Designing a minibinder against a Spiroplasma pantothenate kinase

The target, from the type III pantothenate kinase of an unclassified Spiroplasma, has this sequence: MKLLVDIGNSLIHLGVYQENQKVFYEQLSSNINVDKLLSCMEEFLEPFLLKIQRCIVSGVKPQFNSVIELLVEKYCWNYLLVDSVLKKILNLF

The 91-residue binder starts as: SSSSSSSSSLSSFISEGYLQFFSELADFYDDLEEDKSASSSERRRRLRAFLSYVRSTIPRLRAALRAYEQVGDDERASEARRALRLMEALL

This is the structural model for those sequences.
Amino acid sequence: MKLLVDIGNSLIHLGVYQENQKVFYEQLSSNINVDKLLSCMEEFLEPFLLKIQRCIVSGVKPQFNSVIELLVEKYCWNYLLVDSVLKKILNLF
Amino acid sequence: SSSSSSSSSLSSFISEGYLQFFSELADFYDDLEEDKSASSSERRRRLRAFLSYVRSTIPRLRAALRAYEQVGDDERASEARRALRLMEALL
């Protein structure tokens, strides 16, 4: 089970995917207080927190990356940045 | 190509950000990491299937970008340009 986080200019998109199928979607304002983002994500993702194995993040607001890193550490998720994955794939081909 | 199926994919892509693209990318990357025993030709087949998805998505995303620019939705246009840059970097 994978958590996808896309941090856009106005919206943060949260998706939980299993076997390439979306099983959960929610969105938040990108103007959300950083302190509130942690609690909102835990509330939205509560049914999935212990089932998620990998968290993939892409975004234009790096101040939110620290919140995602706290969740990754707390629940022991495998953390990937989209830019890192793209660079690895491009170097393979 | 089926316009109803393609339109649904593009509409979901626009309305939910780029989560579907990121899900496909993560699945491709996970397949590479989890199945180290996969043959070289199986890995290339998986790559070609993923790049075919990327190639089919780019023209529709460019059309969406033009539409956002026409209506003056600068936020959606900016997001579409970022997604295009990411997808084109793979090709």
């Amino acid at each position: 089970m994978k958590l996808l986080v896309d941090i856009g200019n106005s919206l943060i998109h949260l998706g939980v995917y299993q076997e390439n199928q979306k099983v959960f979607y929610e969105q938040l304002s990108s103007n959300i207080n950083v302190d509130k983002l942690l609690s909102c994500m835990e509330e939205f993702l509560e049914p999935f927190l212990l089932k998620i194995q990998r968290c993939i993040v892409s975004g234009v607001k790096p101040q939110f990356n620290s919140v995602i890193e706290l969740l990754v550490e707390k629940y022991c998720w495998n953390y990937l940045l989209v830019d890192s994955v793209l660079k690895k794939i491009l170097n393979l081909f | 190509s089926s316009s109803s199926s393609s339109s649904s994919s593009l509409s979901s892509f626009i309305s939910e950000g780029y989560l579907q693209f990121f899900s496909e990318l993560a699945d491709f990357y996970d397949d590479l990491e989890e199945d180290k025993s996969a043959s070289s030709s199986e890995r290339r087949r998986r790559l070609r299937a993923f790049l075919s998805y990327v190639r089919s998505t780019i023209p529709r995303l460019r059309a969406a970008l033009r539409a956002y620019e026409q209506v003056g939705d600068d936020e959606r246009a900016s997001e579409a340009r970022r997604a295009l840059r990411l997808m084109e970097a793979l090709l």

The binder's second helix lies across target strands bearing Leu4, Asp6, Tyr17, Ile56 and Ser58, and against a helical, largely hydrophobic stretch from target Val82 to Phe93 at the chain's end. Its third and fourth helices add further contacts. All structures and binding effects here come from computed models, not measurements. Each mutant is compared with the parent sequence, meaning the best design so far.

Does changing binder tyrosine 18 to glutamate hurt or help? It is predicted to hurt. Tyr18 makes a backbone hydrogen bond to target Asp6, whereas the mutant has no reliable placement on the target. A negative charge so near an aspartate may be repelled.

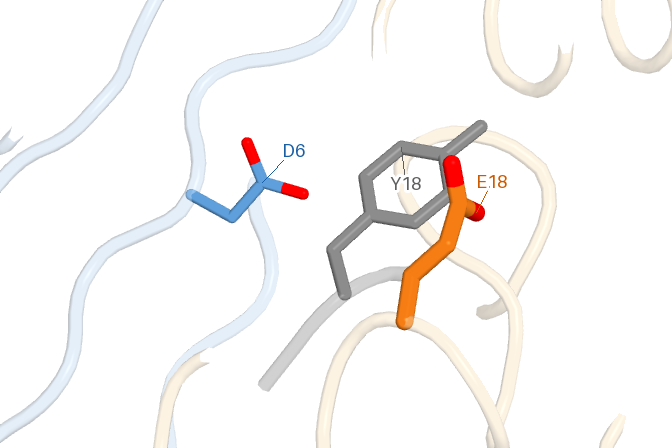
Tyrosine 18 to glutamate beside target Asp6, overlaid on the parent's pose, with the old side chain gray, the new one orange and target residues blue. Here and below, any dashes link polar atoms that lie close in one sampled model; the text follows the consensus of the predictions, so the two can differ.

Is changing binder leucine 47 to glutamine, glutamate 79 to leucine and leucine 90 to tryptophan likely to harm binding? Yes, it is likely harmful. In the parent, Leu47 rests on target Phe93, Glu79 grazes the target's Gly8 to Ser10 loop, and Leu90 meets target Leu86. The mutant's binding mode is uncertain, and no single mutation can be blamed.

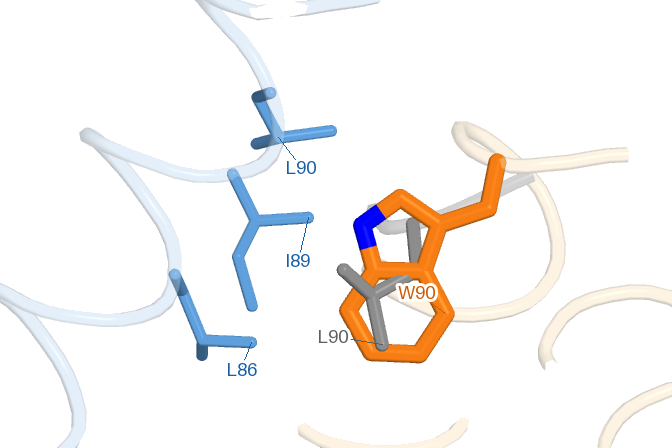
Leucine 90 to tryptophan, overlaid on the parent's pose, with target Leu86, Ile89 and Leu90.

What is the predicted outcome of binder phenylalanine 22 to methionine? A large improvement. Phe22 lies against target Asp6, Ser58 and Val82. Met22 keeps the last two and adds Leu4, Ile56 and Val57, suggesting that a flexible chain fits this hydrophobic surface better than a rigid ring. Binder Tyr18 also gains a hydrogen bond to target Ser58, though a few contacts elsewhere lapse. This mutant becomes the parent sequence.

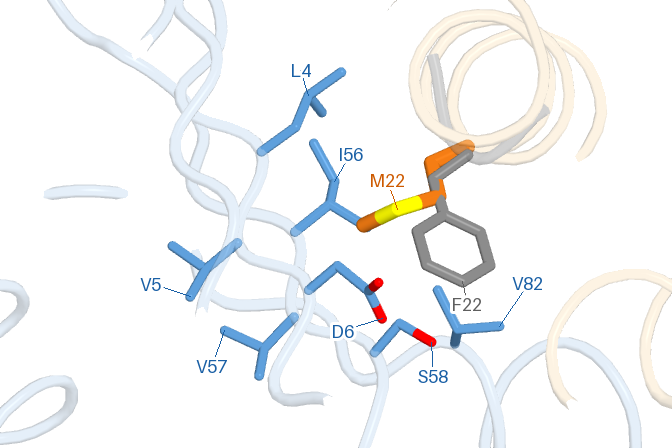
Phenylalanine 22 to methionine among target Leu4, Ile56, Val57, Ser58 and Val82.

Does changing binder leucine 19 to arginine, phenylalanine 28 to leucine and glutamate 79 to lysine help or hurt? It hurts predicted binding badly. In the parent, Leu19 covers target Leu4, Tyr17 and Tyr25, Phe28 touches target Ile89, and Glu79 hydrogen-bonds to target His13 and the Leu11 backbone. The mutant cannot be placed with confidence. Burying arginine's charge could be costly, but its effect is not isolated.

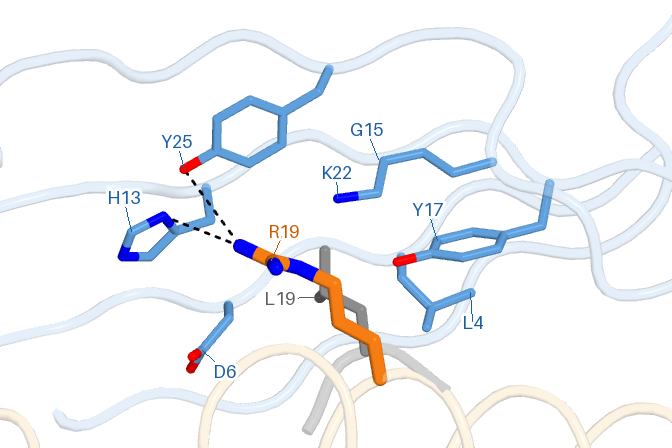
Leucine 19 to arginine near target Leu4, Tyr17 and Tyr25.

Is binder leucine 47 to phenylalanine likely to be harmful? No, it is likely beneficial. From the third helix, Leu47 reaches only target Phe93, while the larger ring spans both Ile89 and Phe93. Binder Phe28 now touches target Phe93 too, so the gain plausibly comes from a fuller hydrophobic cluster. The mutation joins Met22 in the parent sequence.

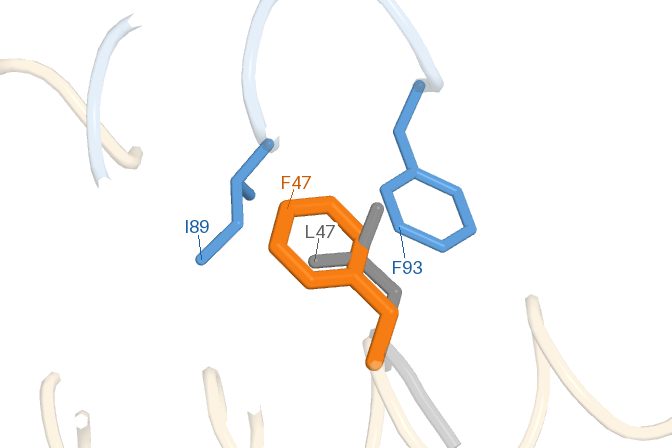
Leucine 47 to phenylalanine with target Ile89 and Phe93.

What does binder arginine 43 to valine do to predicted binding? It causes a large reduction. Arg43 lies against target Phe93, which valine scarcely reaches. Arginine's long chain offers a packing surface as well as a charge, and that reach may be what matters here.

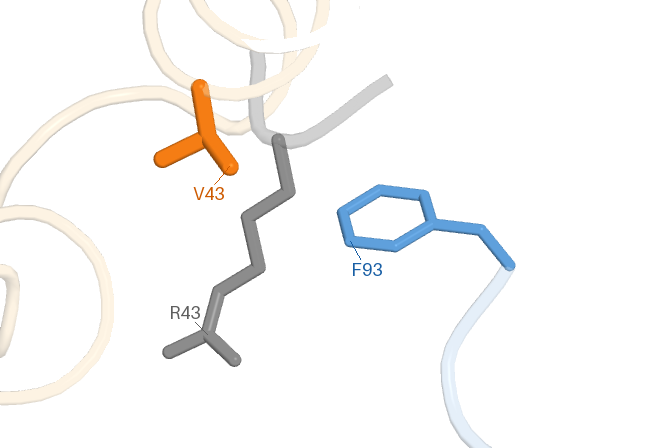
Arginine 43 to valine beside target Phe93.

Does binder leucine 25 to histidine hurt or help? It is expected to hurt greatly. Leu25 nestles against target Val82, Val85 and Leu86, and with histidine the model finds no dependable binding mode. A polar ring probably suits this oily patch poorly.

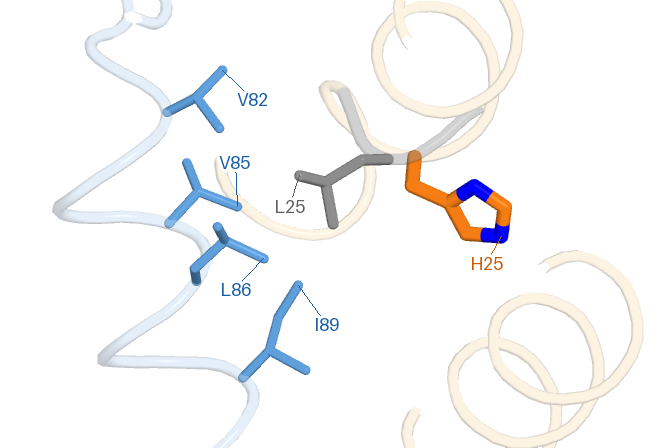
Leucine 25 to histidine facing target Val82, Val85, Leu86 and Ile89.

Is changing binder phenylalanine 28 to methionine, arginine 44 to glutamine and arginine 76 to glutamate likely to be harmful? Yes, binding is predicted to weaken. Phe28 covers target Ile89 and Phe93, but methionine only brushes Ile89. Gln44 preserves the contact with target Phe93, and position 76 stays marginal. Losing the ring is one possible cause, though binder Glu79 also loses its hydrogen bond to target His13.

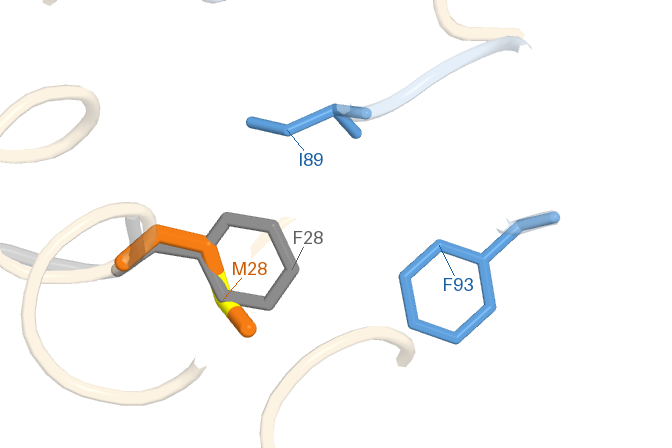
Phenylalanine 28 to methionine near target Ile89 and Phe93.

What is the modelled outcome of binder methionine 22 to isoleucine, phenylalanine 47 to threonine and leucine 90 to valine? A large reduction. Ile22 keeps target Ile56 and Val82 but loses Leu4, Val57 and Ser58. Thr47 has no lasting target contact, and Val90 gives up target Leu86. All three side chains are shorter, so thinner packing may explain their combined cost.

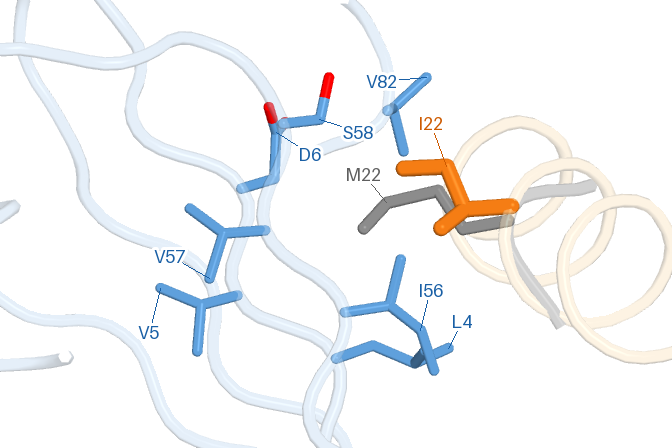
Methionine 22 to isoleucine among target Leu4, Ile56, Val57, Ser58 and Val82.

Does changing binder tyrosine 18 to histidine, arginine 44 to tryptophan and arginine 82 to tyrosine help or hurt? It hurts predicted binding severely. His18 keeps the hydrogen bond to target Ser58 but no longer packs against it, and Trp44 still meets target Phe93. Tyr82 trades a salt bridge with target Asp6 for contacts with Ser58, Gly59 and Val60. The lost charge pair may matter, although three mutations share the result.

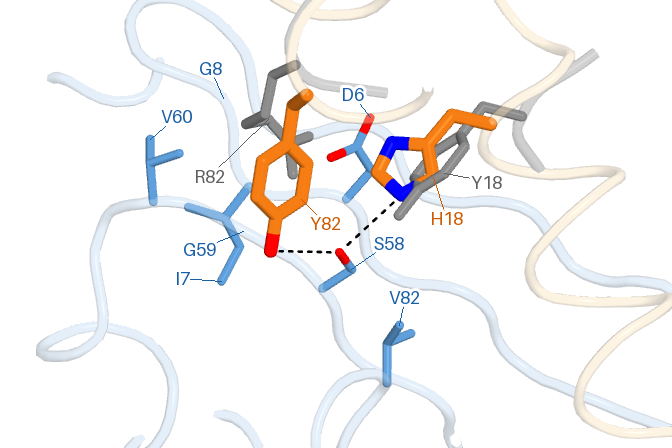
Arginine 82 to tyrosine and tyrosine 18 to histidine around target Asp6, Ser58, Gly59 and Val60.

Is binder arginine 82 to lysine likely to harm binding? Yes, it is likely harmful. Both residues form a salt bridge with target Asp6, so the contacts offer little explanation. Arginine's broad guanidinium group may simply pair with the aspartate better.

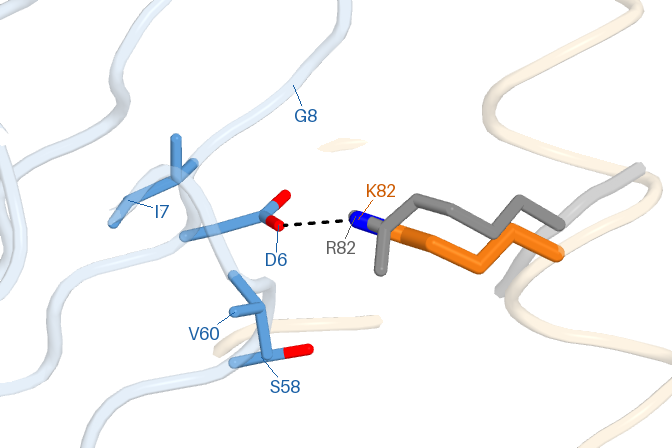
Arginine 82 to lysine near target Asp6.

What is the expected outcome of binder arginine 43 to tyrosine, phenylalanine 47 to alanine and arginine 82 to tyrosine? A steep drop in binding. Tyr43 leaves target Phe93 and just grazes Leu92, Ala47 keeps target Phe93 but loses Ile89, and Tyr82 forfeits the salt bridge to target Asp6. Binder Leu32 and Arg44 also lose target Phe93. Two parts of the interface weaken together, and their shares cannot be separated.

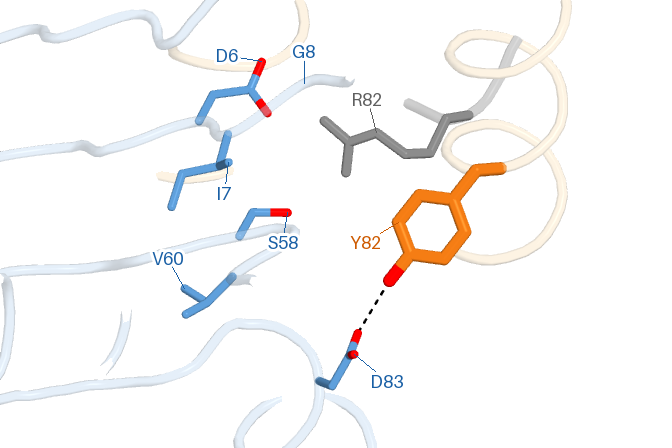
Arginine 82 to tyrosine with target Asp6, Ser58 and Asp83.

Does changing binder serine 1 to asparagine, serine 8 to arginine and glutamate 24 to arginine hurt or help? It is predicted to help. Loop positions 1 and 8 make no stable target contact before or after, and position 24 only skims target Asn20 either way. Binder Gln20 newly packs against target Tyr17, but the contacts do not clearly explain the gain. All three mutations pass into the parent sequence.

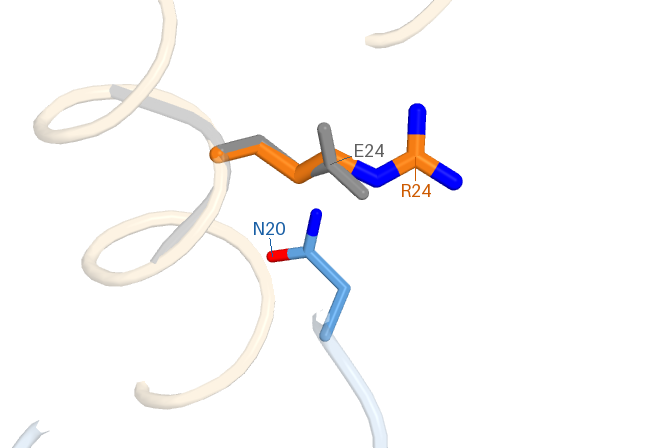
Glutamate 24 to arginine beside target Asn20.

Is changing binder isoleucine 14 to threonine, tyrosine 18 to alanine and tyrosine 29 to asparagine likely to be harmful? Yes, predicted binding falls. Thr14 loses target His13, and Ala18 loses target Ser58 while hardly reaching Asp6. Asn29 retains target Val85 and a hydrogen bond to Lys88, but no longer covers Leu80. Together, the smaller side chains probably bury too little surface.

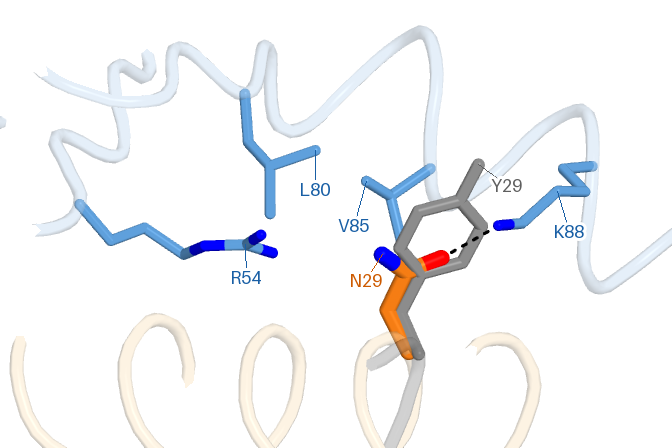
Tyrosine 29 to asparagine near target Leu80, Val85 and Lys88.

What is the computed outcome of binder leucine 19 to isoleucine, glutamine 20 to glutamate and aspartate 27 to asparagine? A reduction. Ile19 exchanges target Tyr25 for His13. Glu20 loses a hydrogen bond to the target's Asn20 backbone and most contact with Tyr17. Asn27 replaces a salt bridge to target Lys2 with a hydrogen bond. These modest-looking changes may jointly disturb the polar network at this edge.

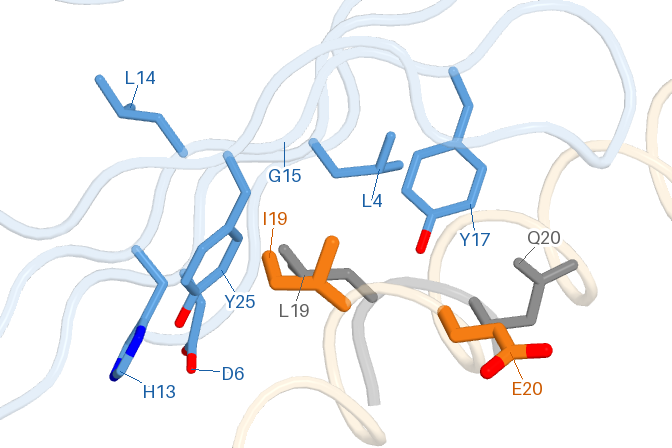
Leucine 19 to isoleucine and glutamine 20 to glutamate near target Leu4, His13, Tyr17 and Tyr25.

Does binder leucine 25 to alanine help or hurt? It is predicted to hurt. Where leucine sits snugly against target Val82, Val85 and Leu86, alanine makes only glancing contacts, and binder Tyr29 loses its hydrogen bond to target Lys88. The penalty is smaller than with histidine, suggesting that a gap is easier to tolerate here than a polar ring.

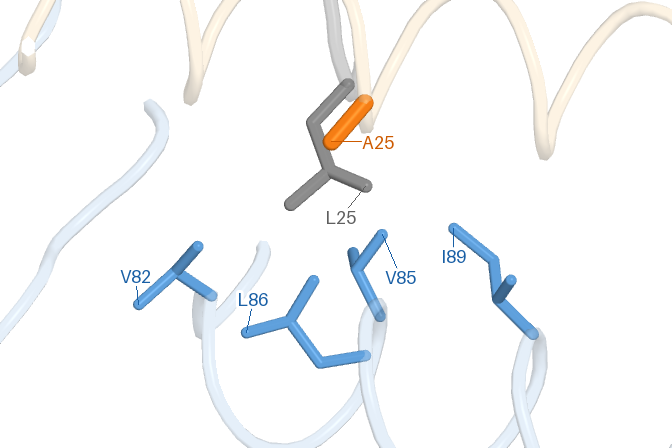
Leucine 25 to alanine facing target Val82, Val85, Leu86 and Ile89.

The best design overall carries Asn1, Arg8, Met22, Arg24 and Phe47. Its interface is modelled with confidence, and its predicted binding is far better than the starting design's.

Its sequence is: NSSSSSSRSLSSFISEGYLQFMSRLADFYDDLEEDKSASSSERRRRFRAFLSYVRSTIPRLRAALRAYEQVGDDERASEARRALRLMEALL

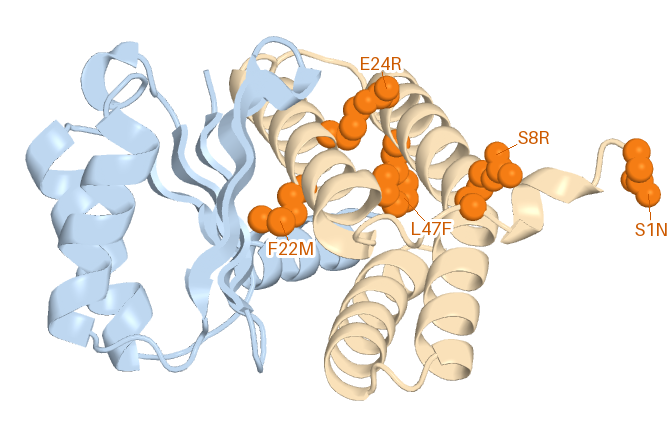
The final complex, with the target pale blue, the binder pale orange and the side chains changed from the start as orange spheres.

The predictions favor a well-filled hydrophobic center. Binder position 22 does best with flexible methionine reaching target Leu4, Ile56 and Val57, and position 25 with leucine against target Val82, Val85 and Leu86. Around target Ile89 and Phe93, they favor phenylalanine at binder position 47 and long arginine at 43. Near target Asp6, they prefer binder Tyr18 to glutamate and Arg82 to lysine, although that salt bridge is not a clear feature of the final model. Binder Leu19, Phe28, Tyr29 and the Asp27 salt bridge to target Lys2 also look worth keeping, but were changed only alongside other mutations. The models argue against shrinking the packing side chains, putting polar groups into the hydrophobic center, or placing negative charge beside target Asp6.